Researcher: The target is the PLAT domain-containing protein from Acetivibrio straminisolvens: MDNFINRDEGLGICRLQVVIKTSNDLWSGTDDNVYMEIKFDDGEHKVYLNTDWHNDFERGDVDTFNINLPRRVQKSSIKSFEFYKKGSDDWKIEWIKISDIETGEVLCYEQGINRKLNLSGERVVISSGYWNDPV

The starting nanobody, numbered sequentially along its chain, is: QVQLVESGGGLVQAGGSLRLSCAASGFISSNSETHWYRQAPGKEREWVAAIDYSGGSTHYADSVKGRFTISRDNAKNTVYLQMNSLKPEDTAVYYCNVLVIDRDKNIDDYWGQGTQVTVSS

This is the structural model for those sequences.
């Protein structure tokens, strides 16, 4: 549904910093394409997580992605950040941190994930319910 | 707006080969990726292979590595999937998917209607 903060100056989110730590464990990195999907109440938005000319997600790497969204969105409209890759390589994520670049607010910081993704379509999901009491 | 048409599917005996084509109409920017997916009856859609616009970066699912080769001919605006040593478990509808990636890494994606591949034993 519509987002009432489309033109708000300093309100809502349009610039995200996503920081991902790939595990130091053997075979943890990947050359596969990695994506982030932002799920909203009434839609979704997909972002490619890659830097030009860099081998992202090497074993033990901390990779930083600064993302400019096409529109400003309210924090409350975001249901989840979902991370996945294409291809058959293993990828083991240790932690993910997502921040609003403009305010410096840490939106979520998921530590100790240590989850291996080795099949197309598997996802690490960080839902907005994590920030609120689920009950 | 991009329209994708897959072709080249059919019936083939195990051990045989097929070459699928994904022909695009409309403009495809140089910052794009093309993927093949497949979906067998009653199963979830499965990623198969990917190629970047230049053709320099290719990726494959483990189940097809060494048997399938993805390639492209940008003059024909077409991506190919060469499938060799086909097995009954390769039977599926194969879909072409193009991701158009803008300067901010935001993605618009497009899908074809699919082409049936049937591998008989």
């Amino acid at each position: 549904m519509d987002n009432f903060i489309n033109r708000d100056e300093g309100l809502g989110i349009c610039r995200l910093q996503v920081v991902i730590k790939t595990s130091n464990d053997l075979w943890s990195g990947t050359d596969d394409n990695v994506y982030m999907e932002i799920k909203f109440d009434d839609g979704e938005h997909k972002v490619y997580l890659n830097t030009d000319w860099h081998n992202d997600f090497e074993r033990g790497d901390v990779d930083t992605f600064n993302i400019n969204l096409p529109r400003r969105v309210q924090k409350s409209s975001i249901k989840s950040f979902e991370f996945y890759k294409k291809g058959s390589d293993d990828w083991k994520i240790e932690w993910i941190k997502i921040s609003d670049i403009e305010t410096g607010e840490v939106l979520c910081y998921e530590q100790g994930i240590n989850r291996k993704l080795n099949l197309s379509g598997e996802r690490v999901v960080i839902s907005s319910g994590y920030w609120n009491d689920p009950v | 707006q991009v329209q994708l048409v897959e072709s080249g599917g059919g019936l083939v005996q195990a051990g045989g080969s097929l070459r699928l084509s994904c022909a695009a109409s409309g403009f495809i920017s140089s910052n794009s990726e093309t993927h093949w997916y497949r979906q067998a009856p009653g199963k979830e859609r499965e990623w198969v292979a990917a190629i970047d616009y230049s053709g320099g970066s290719t990726h494959y699912a483990d189940s097809v590595k060494g048997r399938f080769t993805i390639s492209r001919d940008n003059a024909k605006n077409t991506v190919y999937l060469q499938m060799n040593s086909l097995k009954p478990e390769d039977t599926a509808v194969y879909y072409c998917n193009v991701l158009v990636i803008d300067r901010d890494k935001n993605i618009d994606d497009y899908w074809g209607q699919g082409t049936q591949v049937t591998v008989s034993s």

Modeller: All structures and outcomes here are computed predictions, not measurements, and real binding may differ.

Researcher: What do N106V and I107F do in the binder's CDR3?

Modeller: Computed binding goes down, so the starting design remains the incumbent. Binder Asn106 hydrogen-bonds to target His45 and the Asn68 backbone, while binder Ile107 nestles against target Tyr35, Lys46, Val47 and Tyr48. Valine lacks the amide and phenylalanine is bulkier, but the variant has no reliable placement to show which matters.

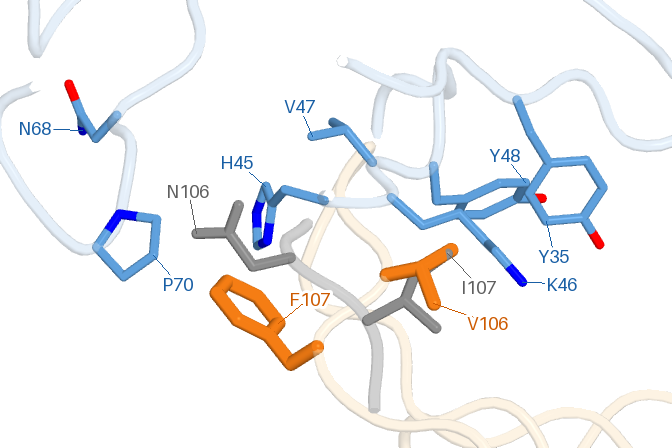
N106V and I107F overlaid on the earlier pose, with old side chains gray, new ones orange and target residues, including Tyr35 and His45, blue. Throughout, dashed lines are the polar contacts of just the one model drawn; some don't hold up in repeat predictions, and the text doesn't count them.

Researcher: And L99V with I107H, in the same loop?

Modeller: The pair ranks worse than the incumbent and is dropped. Binder Leu99 and Ile107 both lean on target Tyr35. The new contacts are uncertain, though a shorter valine and a more polar histidine may cover that ring less well.

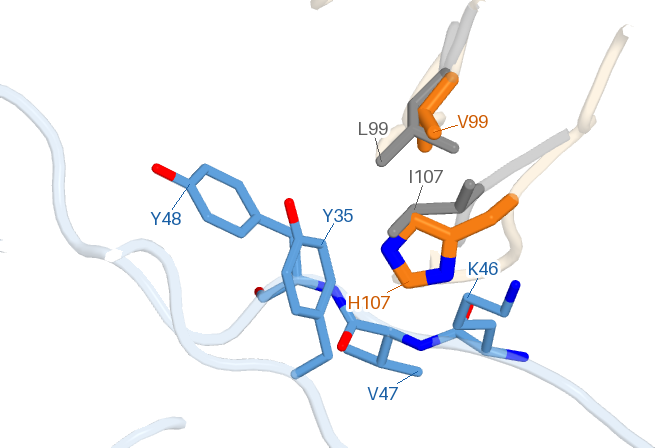
L99V and I107H superimposed on the earlier pose near target Tyr35 and Tyr48.

Researcher: How about E33Q in CDR1 with S57N in CDR2?

Modeller: Predicted binding is greatly improved, and this becomes the incumbent. Binder Glu33 hydrogen-bonds to target Asn33 and Tyr35, whereas Gln33 keeps only the Tyr35 bond. Neither serine nor asparagine at binder position 57 makes a lasting contact. Shedding a charge while keeping a polar group may help, but the contacts don't explain the gain, and neither substitution can be credited alone.

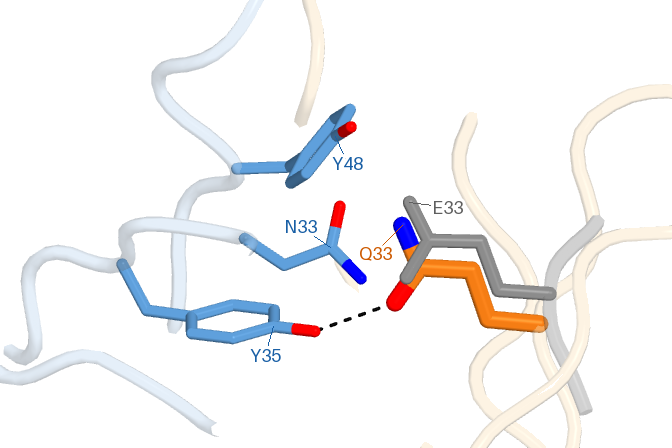
E33Q beside target Asn33, Tyr35 and Tyr48.

Researcher: What happens with T58I in CDR2?

Modeller: It comes out ahead in the prediction and is kept. Neither threonine nor isoleucine here steadily touches the target, but neighbouring binder Asn57 gains a hydrogen bond to target Asn33. The effect may be indirect, through how the loop sits.

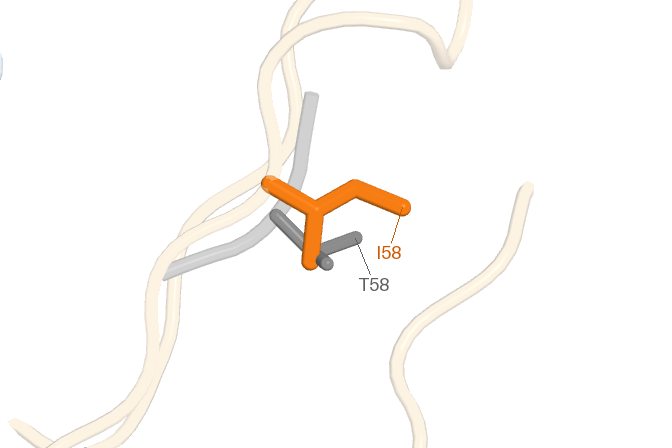
T58I, with no target residue close enough to draw.

Researcher: What about H59E in CDR2 and K105S in CDR3?

Modeller: That variant is predicted to bind far more weakly and is discarded. Binder His59 rests against target Asp32 and hydrogen-bonds to it, so glutamate could bring like charges together. Binder Lys105 lies along target Tyr48, their backbones bonded, and serine would offer less surface. Both explanations are tentative, since the variant's position is unresolved.

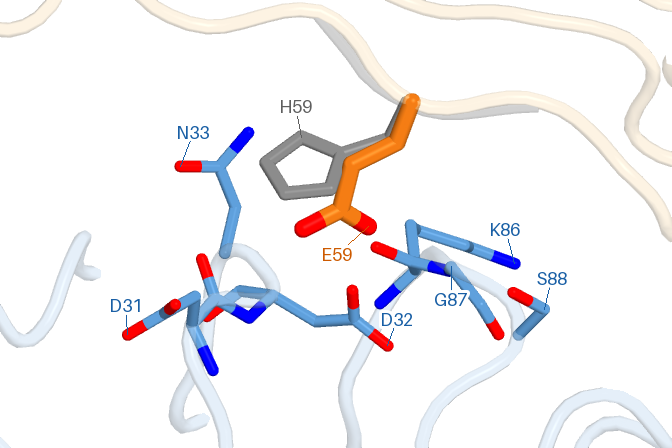
H59E overlaid on the earlier pose near target Asp31, Asp32 and Asn33.

Researcher: How do Q33R and N106A fare?

Modeller: They rank far worse, leaving the incumbent in place. No dependable binding arrangement emerges. Arginine may be too long to reproduce binder Gln33's bond to target Tyr35, and alanine cannot make binder Asn106's side-chain bonds to target His45 and Asn68.

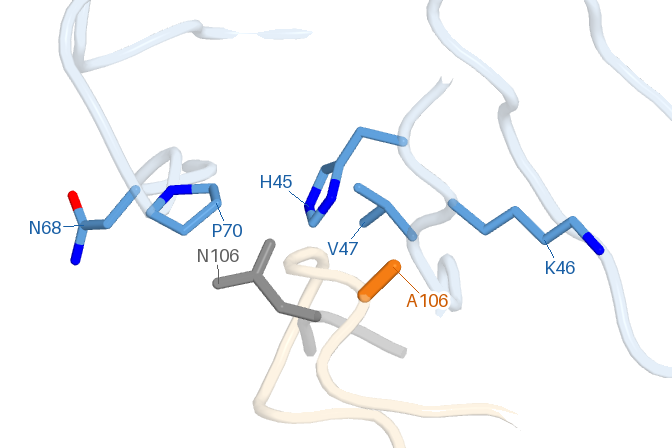
N106A mapped onto the earlier pose beside target His45 and Asn68.

Researcher: And the trial of N106P with I107S?

Modeller: Computed binding falls sharply, and neither is kept. Proline removes the amide that reaches target His45 and constrains the backbone just beside binder Ile107's backbone bond to target Lys46. Serine gives up much of isoleucine's hydrophobic surface. Either could be responsible, as the new complex is too uncertain to read.

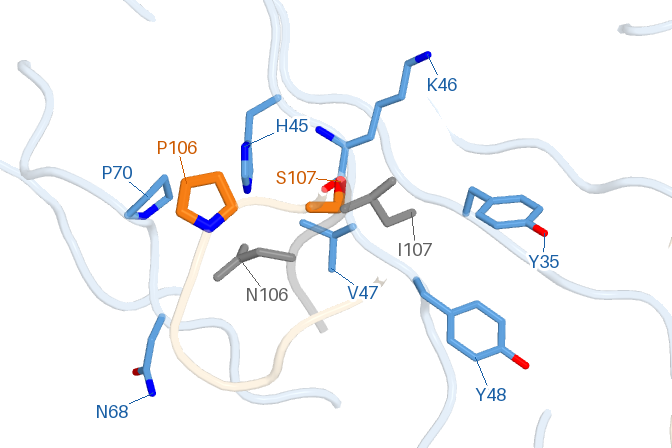
N106P and I107S overlaid on the earlier pose along target His45 through Tyr48.

Researcher: What does Q33V do alone?

Modeller: It comes out far behind in the prediction, so binder Gln33 stays. Valine's side chain cannot hydrogen-bond to target Tyr35, and the variant finds no convincing placement. Being uncharged is apparently not enough here; glutamine's reach and polar tip probably matter too.

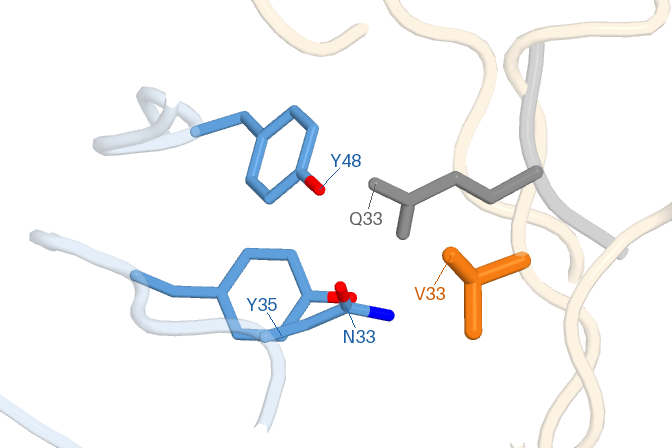
Q33V with target Asn33, Tyr35 and Tyr48.

Researcher: What about V100L and K105N in CDR3?

Modeller: This design is predicted to bind more tightly and takes over as the incumbent. Binder Asn105 preserves lysine's contact and backbone pairing with target Tyr48, and adds a hydrogen bond to the backbone of target Asn50. Binder position 100 has no persistent contact before or after. The added bond is a plausible cause, though the leucine could contribute indirectly.

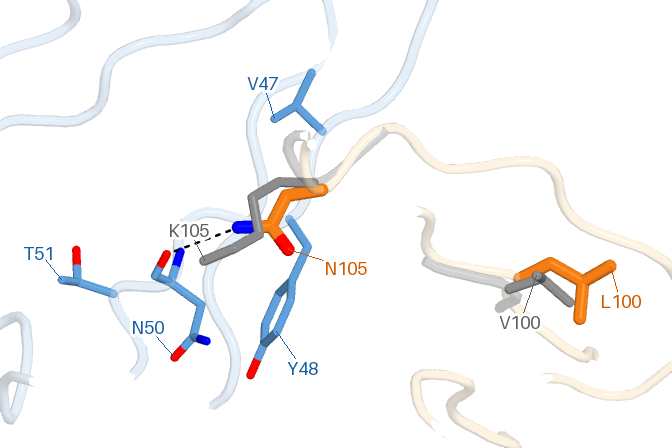
V100L and K105N with target Tyr48 and Asn50.

Researcher: How does D104N with N106L compare?

Modeller: Predicted binding is greatly reduced, and the incumbent stands. The nanobody adopts a different pose. Binder Asp104 touches target Asn68, but Asn104 instead bonds to the target's Tyr48 backbone and meets Ile67. Binder Leu106 trades asparagine's bonds to target His45 and Asn68 for contact with Tyr35 and Lys46, including a backbone bond to the latter. These new contacts apparently don't compensate for the old arrangement.

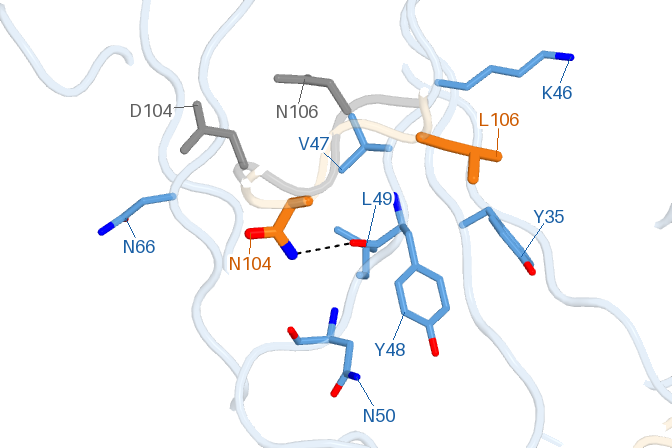
D104N and N106L among target Tyr35, Lys46 and Tyr48.

Researcher: And N106L by itself?

Modeller: It ranks far worse and is set aside, so this substitution suffices for a large loss. No trustworthy pose is found. Leucine is close to asparagine in size, which suggests that the missing hydrogen bonds to target His45 and the Asn68 backbone are what count.

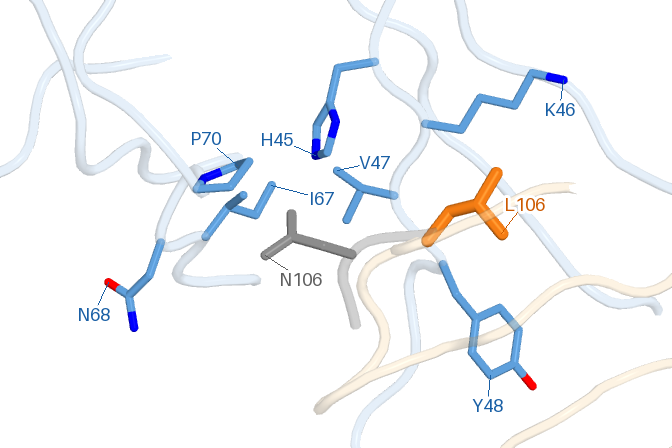
N106L superimposed on the earlier pose near target His45 and Asn68.

Researcher: What if N106L comes with D109E, also in CDR3?

Modeller: Computed binding drops steeply, and the incumbent holds. The binder shifts, with its Leu106 only grazing target His45, Lys46 and Val47. Binder Asp109 forms a salt bridge with target Lys46, whereas Glu109 pairs with target Lys86. Hydrogen bonds from binder His35 to target Tyr35 and from binder Asn57 to target Asn33 also disappear, so the disturbance reaches beyond CDR3.

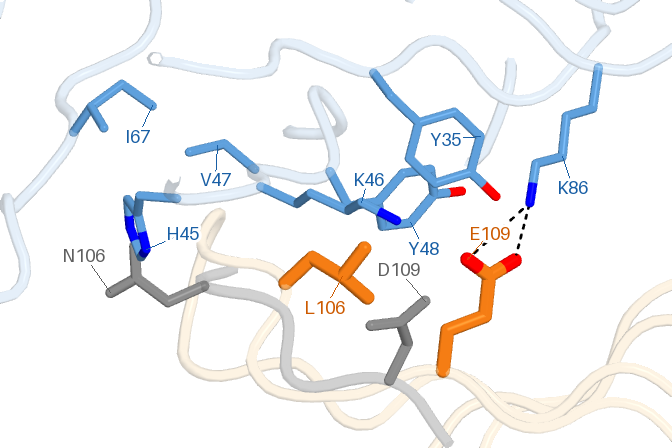
N106L and D109E with target His45, Lys46 and Lys86.

Researcher: And N106L with N31K in CDR1?

Modeller: The pair comes out far behind in the prediction and is not retained. Binder Asn31 has no stable target contact to lose, and where the lysine would sit is unclear. Losing binder Asn106's hydrogen bonds could explain the result without any effect from position 31.

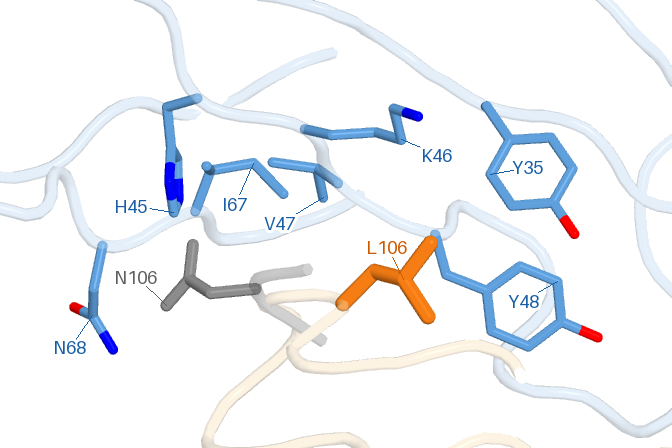
N106L with target Tyr35, His45 and Asn68.

Researcher: What does D104N do on its own?

Modeller: Predicted binding is essentially unchanged, and the incumbent keeps Asp104. Acid and amide both rest against target Asn68, so the charge seems dispensable. This also points to N106L as the source of the loss when the two are combined.

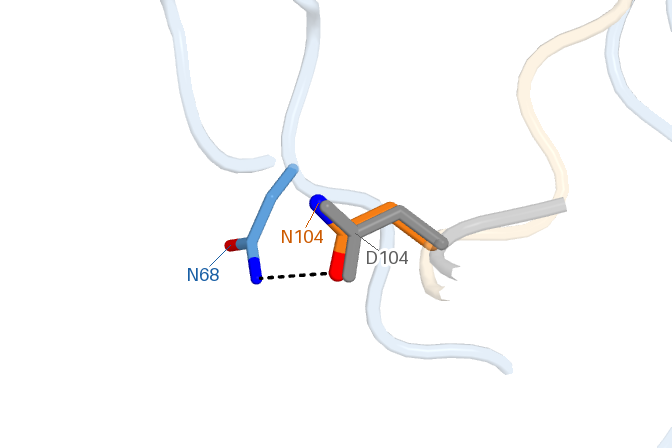
D104N next to target Asn68.

Researcher: And D104N together with D109E?

Modeller: They rank about level with the incumbent and are not adopted. Binder Asn104 still touches target Asn68, and binder Glu109 maintains the salt bridge to target Lys46. With binder Asn106 present, the longer acid seems to be accommodated, perhaps because lysine is flexible.

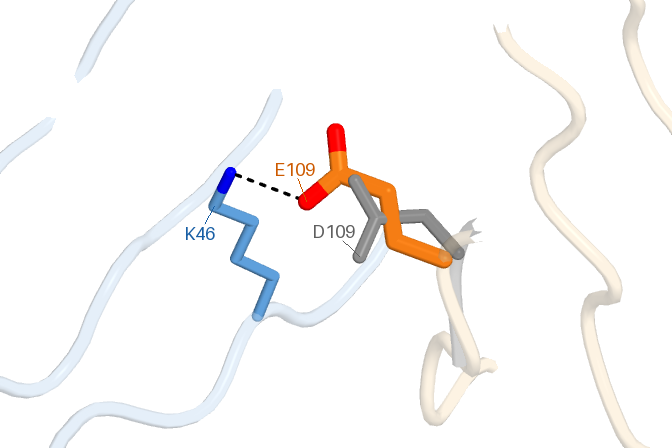
D109E beside target Lys46.

Researcher: How about I101R and N105H in CDR3?

Modeller: The variant is predicted to bind much more weakly, so both are dropped. Binder Ile101 and Asn105 each sit against target Tyr48. Arginine puts a long, charged chain in place of a compact hydrophobic one, and histidine may miss asparagine's bond to the backbone of target Asn50. The modelled placement is unreliable, and the two effects cannot be separated.

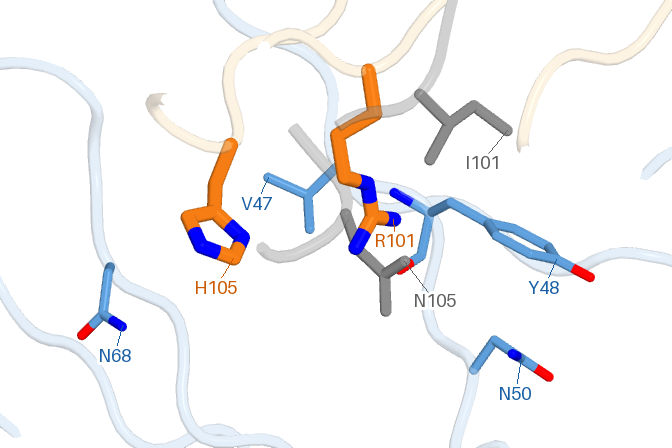
I101R and N105H overlaid on the earlier pose near target Tyr48 and Asn50.

Researcher: What does I107R do?

Modeller: Computed binding goes down a long way, and the incumbent keeps Ile107. The isoleucine fits against target Tyr35 and the strand from Lys46 to Tyr48. Arginine's contacts cannot be assigned with confidence, but its length and its charge near target Lys46 probably suit that spot poorly. A preference for a compact hydrophobic residue also fits the phenylalanine, histidine and serine trials, although each carries a second substitution.

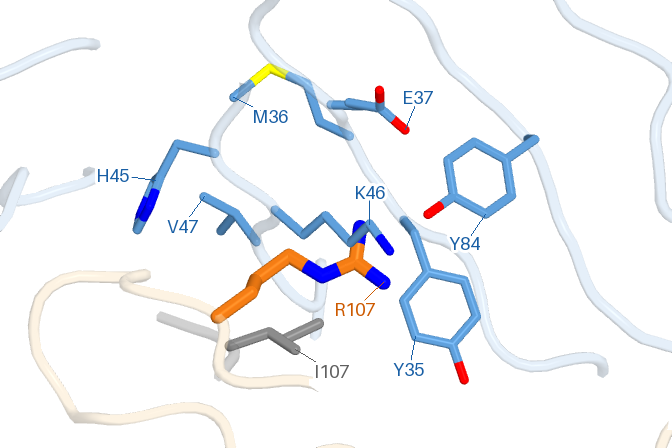
I107R mapped onto the earlier pose among target Tyr35, Lys46 and Val47.

Researcher: Which design is best overall?

Modeller: The incumbent carrying E33Q, S57N, T58I, V100L and K105N ranks far better than the start, and its interface is predicted with confidence. Its sequence is: QVQLVESGGGLVQAGGSLRLSCAASGFISSNSQTHWYRQAPGKEREWVAAIDYSGGNIHYADSVKGRFTISRDNAKNTVYLQMNSLKPEDTAVYYCNVLLIDRDNNIDDYWGQGTQVTVSS

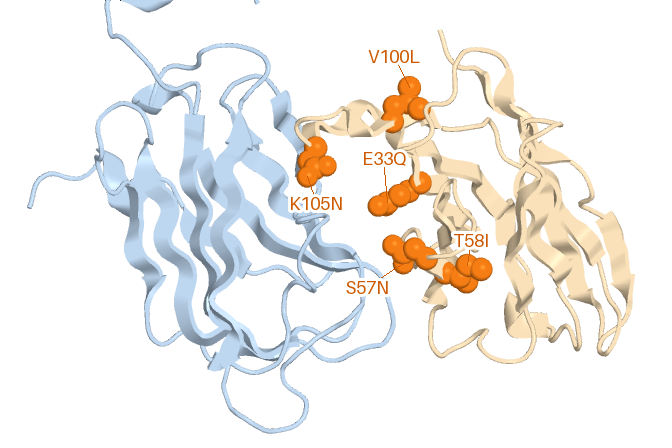
The whole final complex, with the target pale blue, the binder pale orange and side chains that differ from the start as orange spheres.

Researcher: What does this target want from a binder?

Modeller: The predictions favor a CDR3 that pairs its backbone with target Lys46 and Tyr48. Aliphatic side chains at binder positions 99, 101 and 107 cover target Tyr35 and Tyr48. Asparagines at binder 105 and 106 supply hydrogen bonds to target Asn50, His45 and Asn68, and either acid at binder 109 can meet target Lys46. Binder 104 accepts aspartate or asparagine.

Outside CDR3, they favor a neutral, polar glutamine at binder 33 and isoleucine at 58, with binder Asn57 and His59 bonding to target Asn33 and Asp32. Binder His35, Tyr37, Trp47 and Lys65 hold the target's Lys86 to Ser88 stretch, though no trial tests them.

The clearest things to avoid in the binder are valine at 33, leucine at 106 and arginine at 107, each of which greatly reduces predicted binding alone. Other replacements at 106 and 107, glutamate at 59 and arginine at 101 also look unfavorable, but that evidence comes only from paired substitutions.